# Editing a minibinder against HlyU

The target was the transcriptional activator HlyU from Gammaproteobacteria.

Target sequence: MGIFSSIANLFSGSGTDNSVPAADPVEHNGFTITPTPQSDQGQYRVCAIITKGEGETQKQHNFIRSDLVASRDECIELTVRKAKMTIDQMGDQIF

Starting binder: SNYRSVVVILKEPNGRSNSIEGEVLAVRRDRRRWRVTFRFDGRIYRLVFDRSKVRVERFDVDGYRILRLTAPLPGGRTLVATVSRPLQ

Folding the sequences together gives this model.
């Protein structure tokens, strides 16, 4: 199994129509977290877009995790919690 | 050291990035390379960082000990692996 080719496949795919509507954004330390739970076989995948800045210089991070949660609201809560932890650990280096 | 999780980020030169989180199976260093082996979505992956090109950062945050490895990739991209373990 090719390690780097497998990693490229993980990041090369982007679902375009398997998302539910985005949840309300949450601000954290100058970052905006917009949960976008991804519907998967009756469950919701932890997913968000994390942004900082405005306009053409806006930086964007697609935050995707393997967690599946049966409740949309619980998925959003988990997503925000995990995103905040990642921002605390990495700061601007997520971009 | 018992690192438990890794967040892997692929950064594009245009300010877009993506991340996944996996379960750490091993973190190894030899004379030439760092190697991080992890499980994600039922599959096993291995990241290899050339020690001559990798930036290594160590710090503690939010009750976790962090080892962060950053290396350039072709096309102006950057690979970041942030492994963490709880402080006990």
């Amino acid at each position: 199994m090719g390690i780097f080719s497998s990693i490229a496949n993980l990041f090369s795919g982007s679902g375009t129509d398997n998302s539910v509507p985005a949840a309300d954004p949450v601000e954290h330390n100058g970052f905006t977290i917009t949960p976008t739970p991804q519907s998967d076989q009756g469950q919701y995948r932890v997913c968000a877009i994390i942004t900082k800045g405005e306009g053409e210089t806006q930086k964007q991070h697609n935050f995707i995790r393997s967690d599946l949660v049966a409740s949309r609201d619980e998925c959003i809560e988990l997503t925000v919690r995990k995103a905040k932890m990642t921002i605390d650990q990495m700061g601007d280096q997520i971009f | 050291s018992n690192y438990r999780s890794v967040v892997v980020i692929l950064k594009e030169p245009n300010g877009r990035s993506n991340s996944i989180e996996g379960e750490v199976l091993a973190v190894r260093r030899d004379r030439r390379r760092w190697r991080v082996t992890f499980r994600f979505d039922g599959r096993i992956y291995r990241l290899v960082f050339d020690r001559s090109k990798v930036r290594v950062e160590r710090f503690d945050v939010d009750g976790y000990r962090i080892l962060r490895l950053t290396a350039p990739l072709p096309g102006g991209r950057t690979l970041v692996a942030t492994v963490s373990r709880p402080l006990q």

None of these binders was made or tested, and all structures and binding outcomes were computed.

## 1. S17Y

The S17Y variant showed poorer predicted binding than the starting design. On binder strand 2, Ser17 had paired its backbone with target Gln60 and Asn62 and hydrogen-bonded to His61 and the Ile94 backbone. The tyrosine variant could not be placed reliably, perhaps because its ring overfilled a site suited to a small hydroxyl.

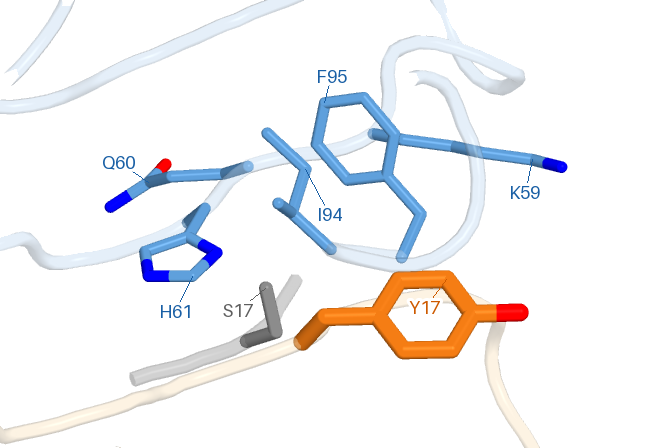
S17Y is shown with the old side chain gray, the new one orange, and target residues including Gln60, His61 and Ile94 blue. Here and below, any dashes link polar atoms that lie close in one sampled model; the discussion ignores those that don't recur across predictions.

## 2. V48I

With V48I, the binder likely ranked alongside the starting design in predicted binding. On strand 4, Val48 had only grazed target Phe4. The larger isoleucine rested against target Ile3, while binder Ile66 lost its contact with target Gln89. The edit was not kept.

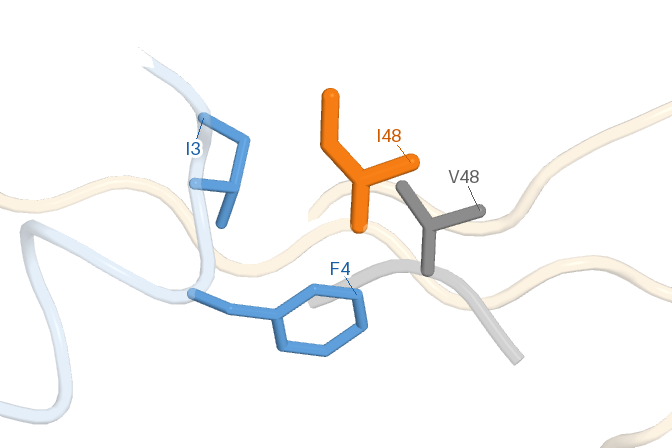
V48I is shown with target Ile3 and Phe4.

## 3. S17Y+R43V

The modelled interface after S17Y+R43V was plausibly less stable than the starting one. Arg43, on binder strand 4, had made no lasting target contact, and the variant had no dependable binding geometry. Since S17Y alone had also lost, the tyrosine was the likelier cause.

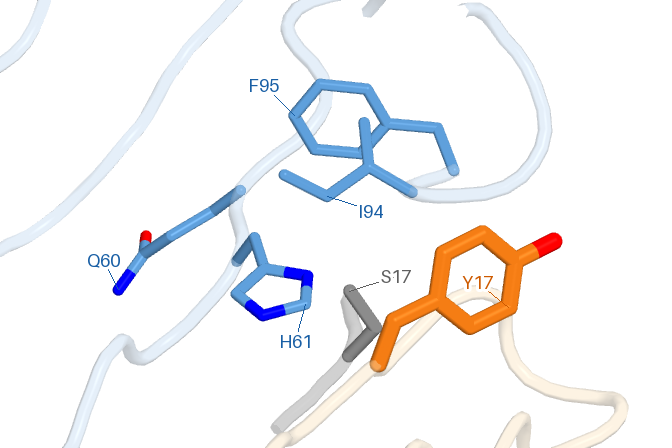
The S17Y edit is shown with target Gln60, His61, Ile94 and Phe95.

## 4. R46F

Against the starting design, R46F likely tied on predicted binding. Arg46, on binder strand 4, had just brushed target Ile3, and phenylalanine found no steady partner. The added hydrophobic surface apparently went unused, and Arg46 stayed.

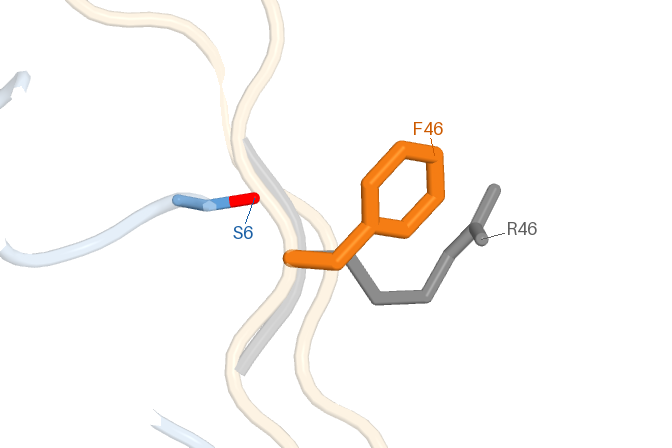
R46F is shown near target Ser6, with the old binder laid onto the new pose.

## 5. S17F

The S17F variant showed reduced predicted binding relative to the start, and its position on the target was uncertain. Phenylalanine brought nearly the bulk of tyrosine and had no hydroxyl to replace that of binder Ser17. Crowding and lost hydrogen bonds were both plausible causes.

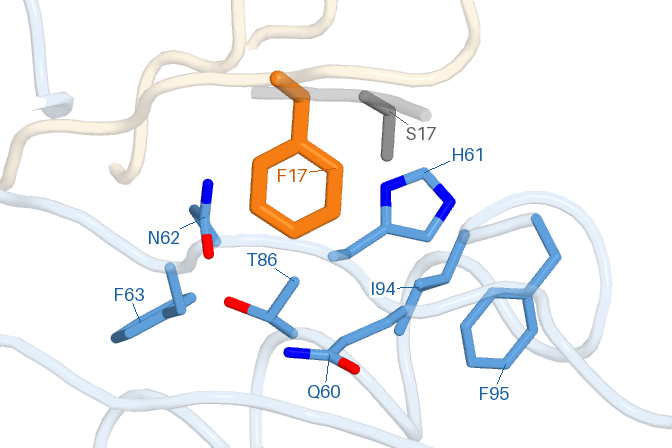
S17F is shown among target residues including His61, Phe63, Ile94 and Phe95.

## 6. V61E

The V61E variant showed far better predicted binding than the start and became the best design so far. On binder strand 5, glutamate lay against target Gln89, as valine had. Binder Arg77 gained contact with target Phe4, while binder Tyr64 and Ile66 lost theirs with target Met85 and Gln89, respectively. A carboxylate may have suited the glutamine amide better than valine did, but these contacts did not explain so large a gain.

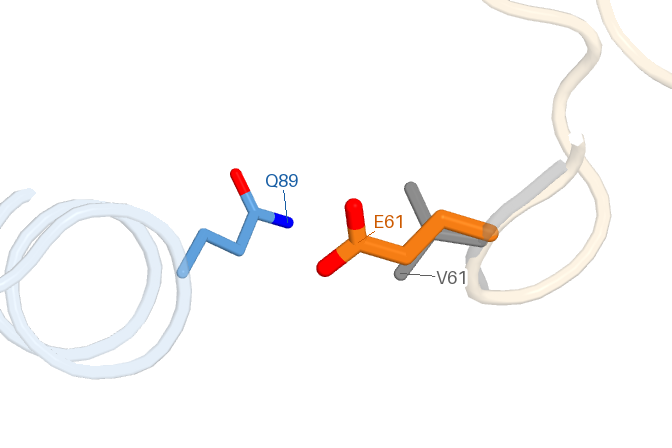
V61E is shown beside target Gln89, with the old binder laid onto the new pose.

## 7. E21W

With E21W, the binder likely ranked far below the V61E design in predicted binding. On strand 2, Glu21 had paired its backbone with target Ile64, leaned on Arg65 and formed a salt bridge with Lys82, despite the nearby negative charge of target Asp67. Tryptophan left no reliable model of the complex, probably because it removed the charge, added bulk, or both.

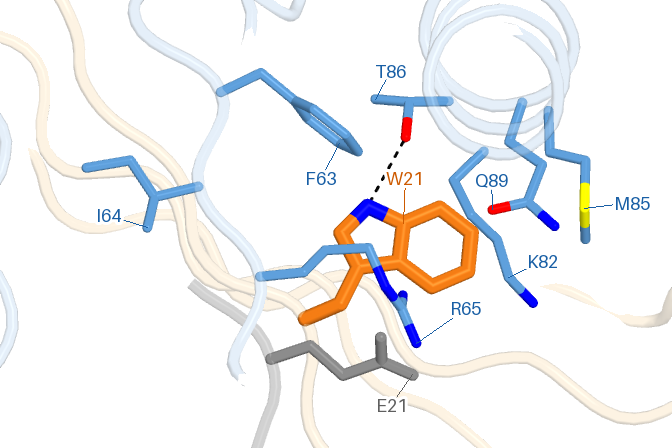
E21W is shown with target residues including Ile64, Arg65 and Lys82.

## 8. S17L

The modelled interface after S17L was plausibly far less stable than that of the V61E design. Besides making its hydrogen bonds, binder Ser17 had nestled against target Phe95. The leucine variant could not be positioned with confidence, suggesting that the difficulty extended beyond aromatic rings to other large side chains.

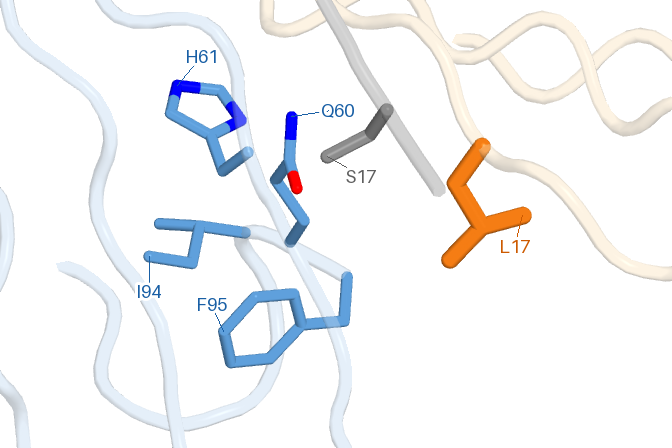
S17L is shown with target Gln60, His61, Ile94 and Phe95.

## 9. I9L

Against the best design so far, I9L likely won on predicted binding, and it was carried forward with V61E. On binder strand 1, Ile9 had touched target His61 and Met90, whereas leucine met Ile94. Neighbouring binder Val8 also gained contact with target Leu10. The two side chains were equal in size, so moving the branch point probably improved the hydrophobic fit.

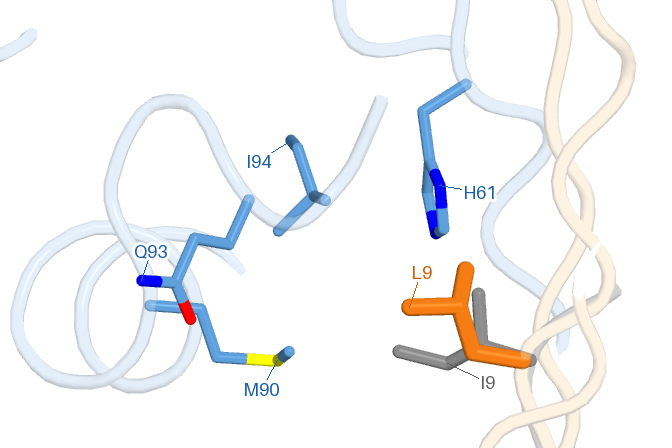
I9L is shown with target His61, Met90, Gln93 and Ile94.

## 10. G75K

The G75K variant showed essentially unchanged predicted binding relative to I9L+V61E and was set aside. Neither glycine nor lysine in this binder loop engaged the target consistently, so the new charge presumably had no partner there.

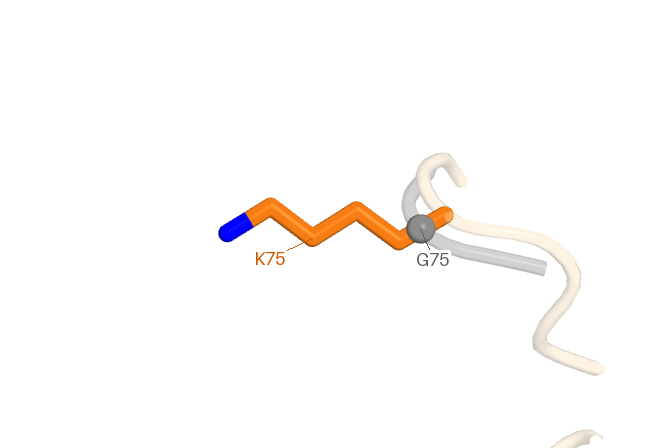
G75K is shown with no target residue near enough to draw.

## 11. V7W+S19E

The V7W+S19E variant showed poorer predicted binding than I9L+V61E. On binder strand 1, Trp7 pressed against target Arg65, which valine had only skimmed. On strand 2, Glu19 kept the backbone pairing with target Asn62 and Ile64, but traded serine's hydrogen bonds to His61 and Arg65 for simple contact with the first and a salt bridge with the second.

Binder Val48 gained contact with target Ile3, while binder Glu21 lost its salt bridge to target Lys82. The disturbed polar network may have outweighed the gains, though neither edit was tried alone.

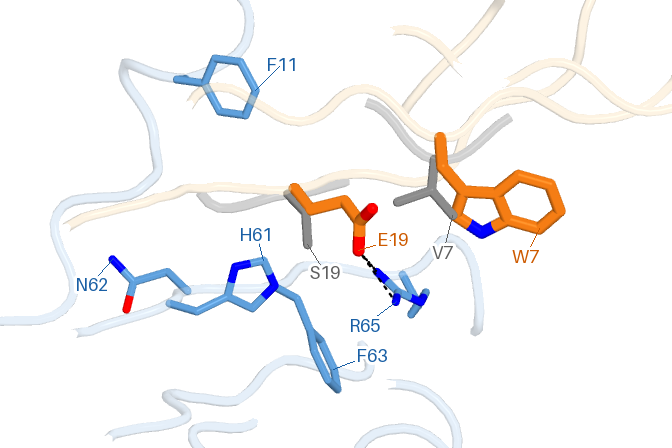
V7W+S19E is shown with target residues including His61, Asn62 and Arg65.

## 12. R46E+L79P

With R46E+L79P, the binder likely ranked below I9L+V61E in predicted binding. Binder Arg46 had made a backbone hydrogen bond to target Ser6, whereas glutamate merely grazed Ile3. On strand 7, proline met target Phe4 in place of leucine's partners, Ile3 and Ile7. Binder Val8 and Phe38 also parted from target Leu10. Proline, lacking a backbone amide hydrogen, may have distorted the strand, but the two edits' effects could not be separated.

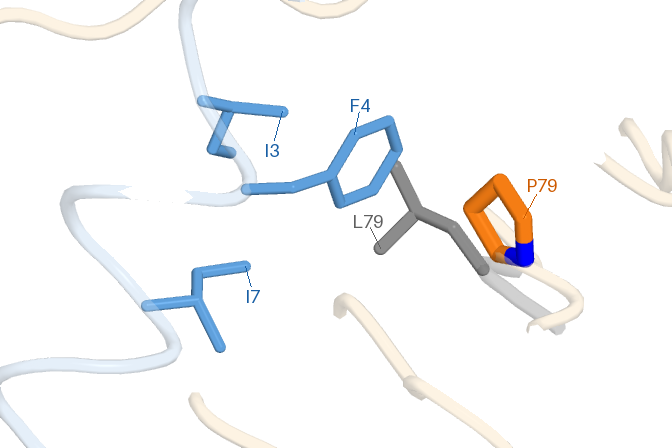
The L79P edit is shown with target Ile3, Phe4 and Ile7.

## 13. R77A

The modelled interface after R77A was plausibly as stable as before, and I9L+V61E remained the best design so far. In that design, Arg77 on strand 7 had no persistent target contact, and alanine made none either. Binder Leu47 lost touch with target Ile7 at no apparent cost.

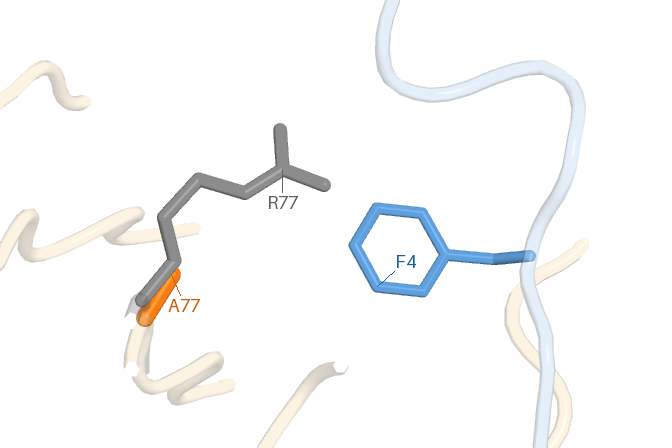
R77A is shown near target Phe4.

## 14. P74A

Against I9L+V61E, P74A likely tied on predicted binding and was not kept. Pro74, on binder strand 6, had rested on target Phe4, a contact alanine did not hold. Binder Leu79 also left target Ile7, while binder Glu61 gained contact with target Gln89. These shifts may have been minor or may have cancelled out.

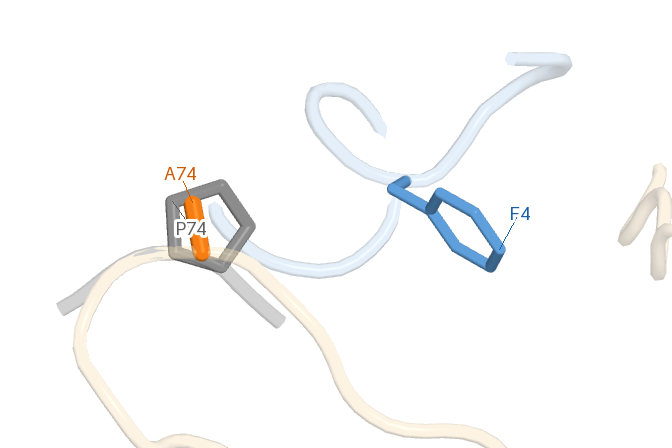
P74A is shown near target Phe4.

## 15. S5L+I66Y

The S5L+I66Y variant showed improved predicted binding over I9L+V61E, and both edits were carried forward. Position 5, on binder strand 1, had no steady target contact before or after. On strand 6, Tyr66 lightly touched target Gln89, where isoleucine had lacked a regular partner.

Elsewhere, binder Val7 settled against target Arg65, and target Gln89 gained a contact from binder Phe59 and a hydrogen bond from binder Arg68. The benefit may therefore have been indirect, and it could not be assigned to either edit.

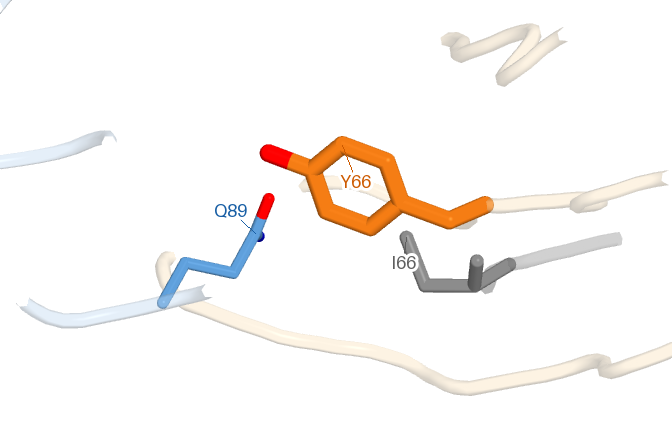
The I66Y edit is shown beside target Gln89.

## 16. E21F

The E21F variant showed far poorer predicted binding than the best design so far. In that design, binder Glu21 hydrogen-bonded to target Ser66 as well as engaging Ile64, Arg65 and Lys82. Like tryptophan, phenylalanine gave no trustworthy bound arrangement, which again suggested that a neutral ring could not replace the carboxylate.

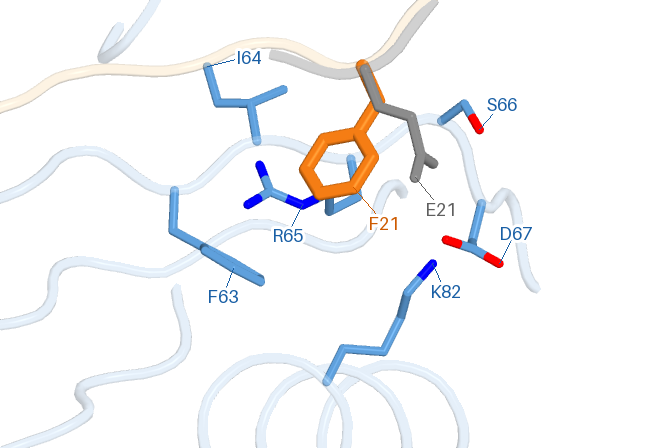
E21F is laid onto the earlier design's pose, near target residues including Arg65, Ser66, Asp67 and Lys82.

## 17. L10M+R16L

With L10M+R16L, the binder likely ranked below the best design so far in predicted binding. On strand 1, Leu10 had contacted target Ile7 and Phe11, but methionine retained only Phe11. On strand 2, Leu16 lay against target Gln60 without arginine's hydrogen bond to it. Either loss could have contributed.

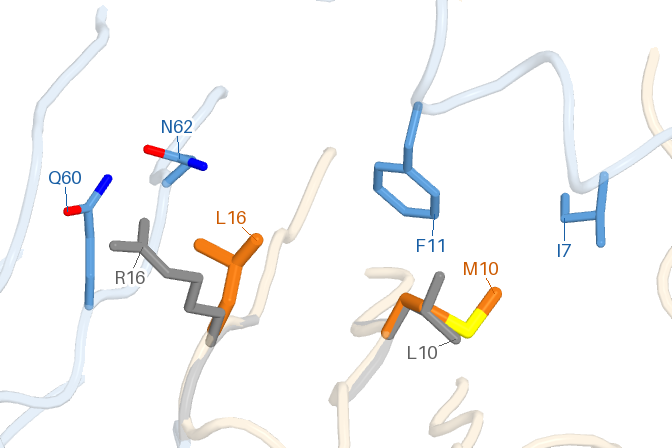
L10M+R16L is shown with target Ile7, Phe11, Gln60 and Asn62.

## 18. F59M+L73F

The modelled interface after F59M+L73F was plausibly less stable than that of the best design so far. On binder strand 5, Met59 gave up phenylalanine's contact with target Gln89, and binder Arg68 lost its hydrogen bond to the same residue. On strand 6, Leu73 had scarcely reached target Met1, whereas Phe73 met target Ile7, as did binder Leu47. The losses around Gln89 may have outweighed this new packing, although neither edit was isolated.

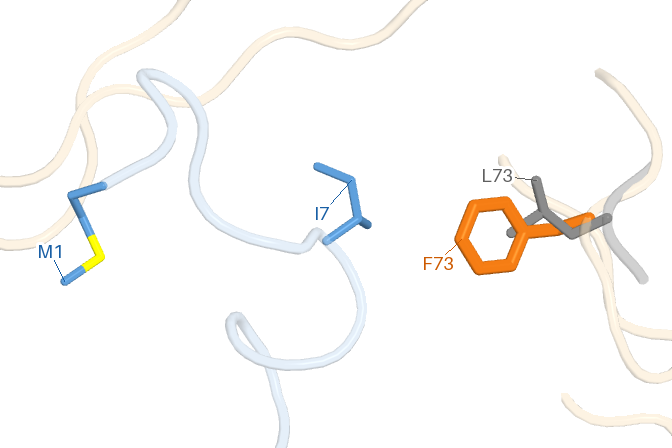
The L73F edit is shown with target Met1 and Ile7.

## The final design and what the predictions favored

The best design overall was S5L+I9L+V61E+I66Y, from variant 15. It ranked far above the start in predicted binding, and its interface was modelled with confidence.

Final binder: SNYRLVVVLLKEPNGRSNSIEGEVLAVRRDRRRWRVTFRFDGRIYRLVFDRSKVRVERFDEDGYRYLRLTAPLPGGRTLVATVSRPLQ

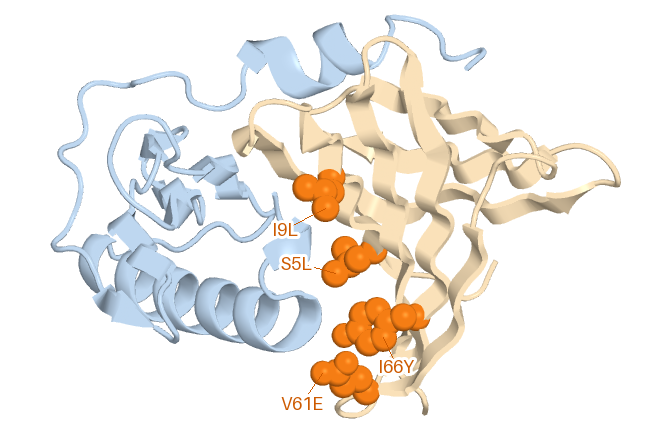
The final complex is shown with the target pale blue, the binder pale orange, and side chains that differ from the start as orange spheres.

The predictions favored a binder whose strand 2 paired with the target backbone from Gln60 to Ile64, supported by polar side chains. These included a small serine at binder position 17, facing target His61, and glutamate at 21, reaching target Ser66 and Lys82. Hydrogen bonding from binder Arg16 and Ser19 also seemed useful, though both were changed only in paired edits.

Hydrophobic contacts flanked this strand. Leucine was preferred to isoleucine at binder position 9, beside target Ile94. Binder Val8, Leu10, Ile20, Phe38, Phe40, Tyr45 and Leu79 together covered the target helix at Ile7, Leu10 and Phe11. Near target Gln89, the predictions strongly favored glutamate over valine at binder position 61. In the final model, that glutamine hydrogen-bonded to binder Glu61 and Arg68 and lay against Phe59.

Single edits at binder positions 46, 48, 74, 75 and 77 made little difference. The predictions argued against large side chains at 17, aromatic rings at 21 and, less certainly, proline at 79 or edits that removed the Phe59 and Arg68 contacts with target Gln89.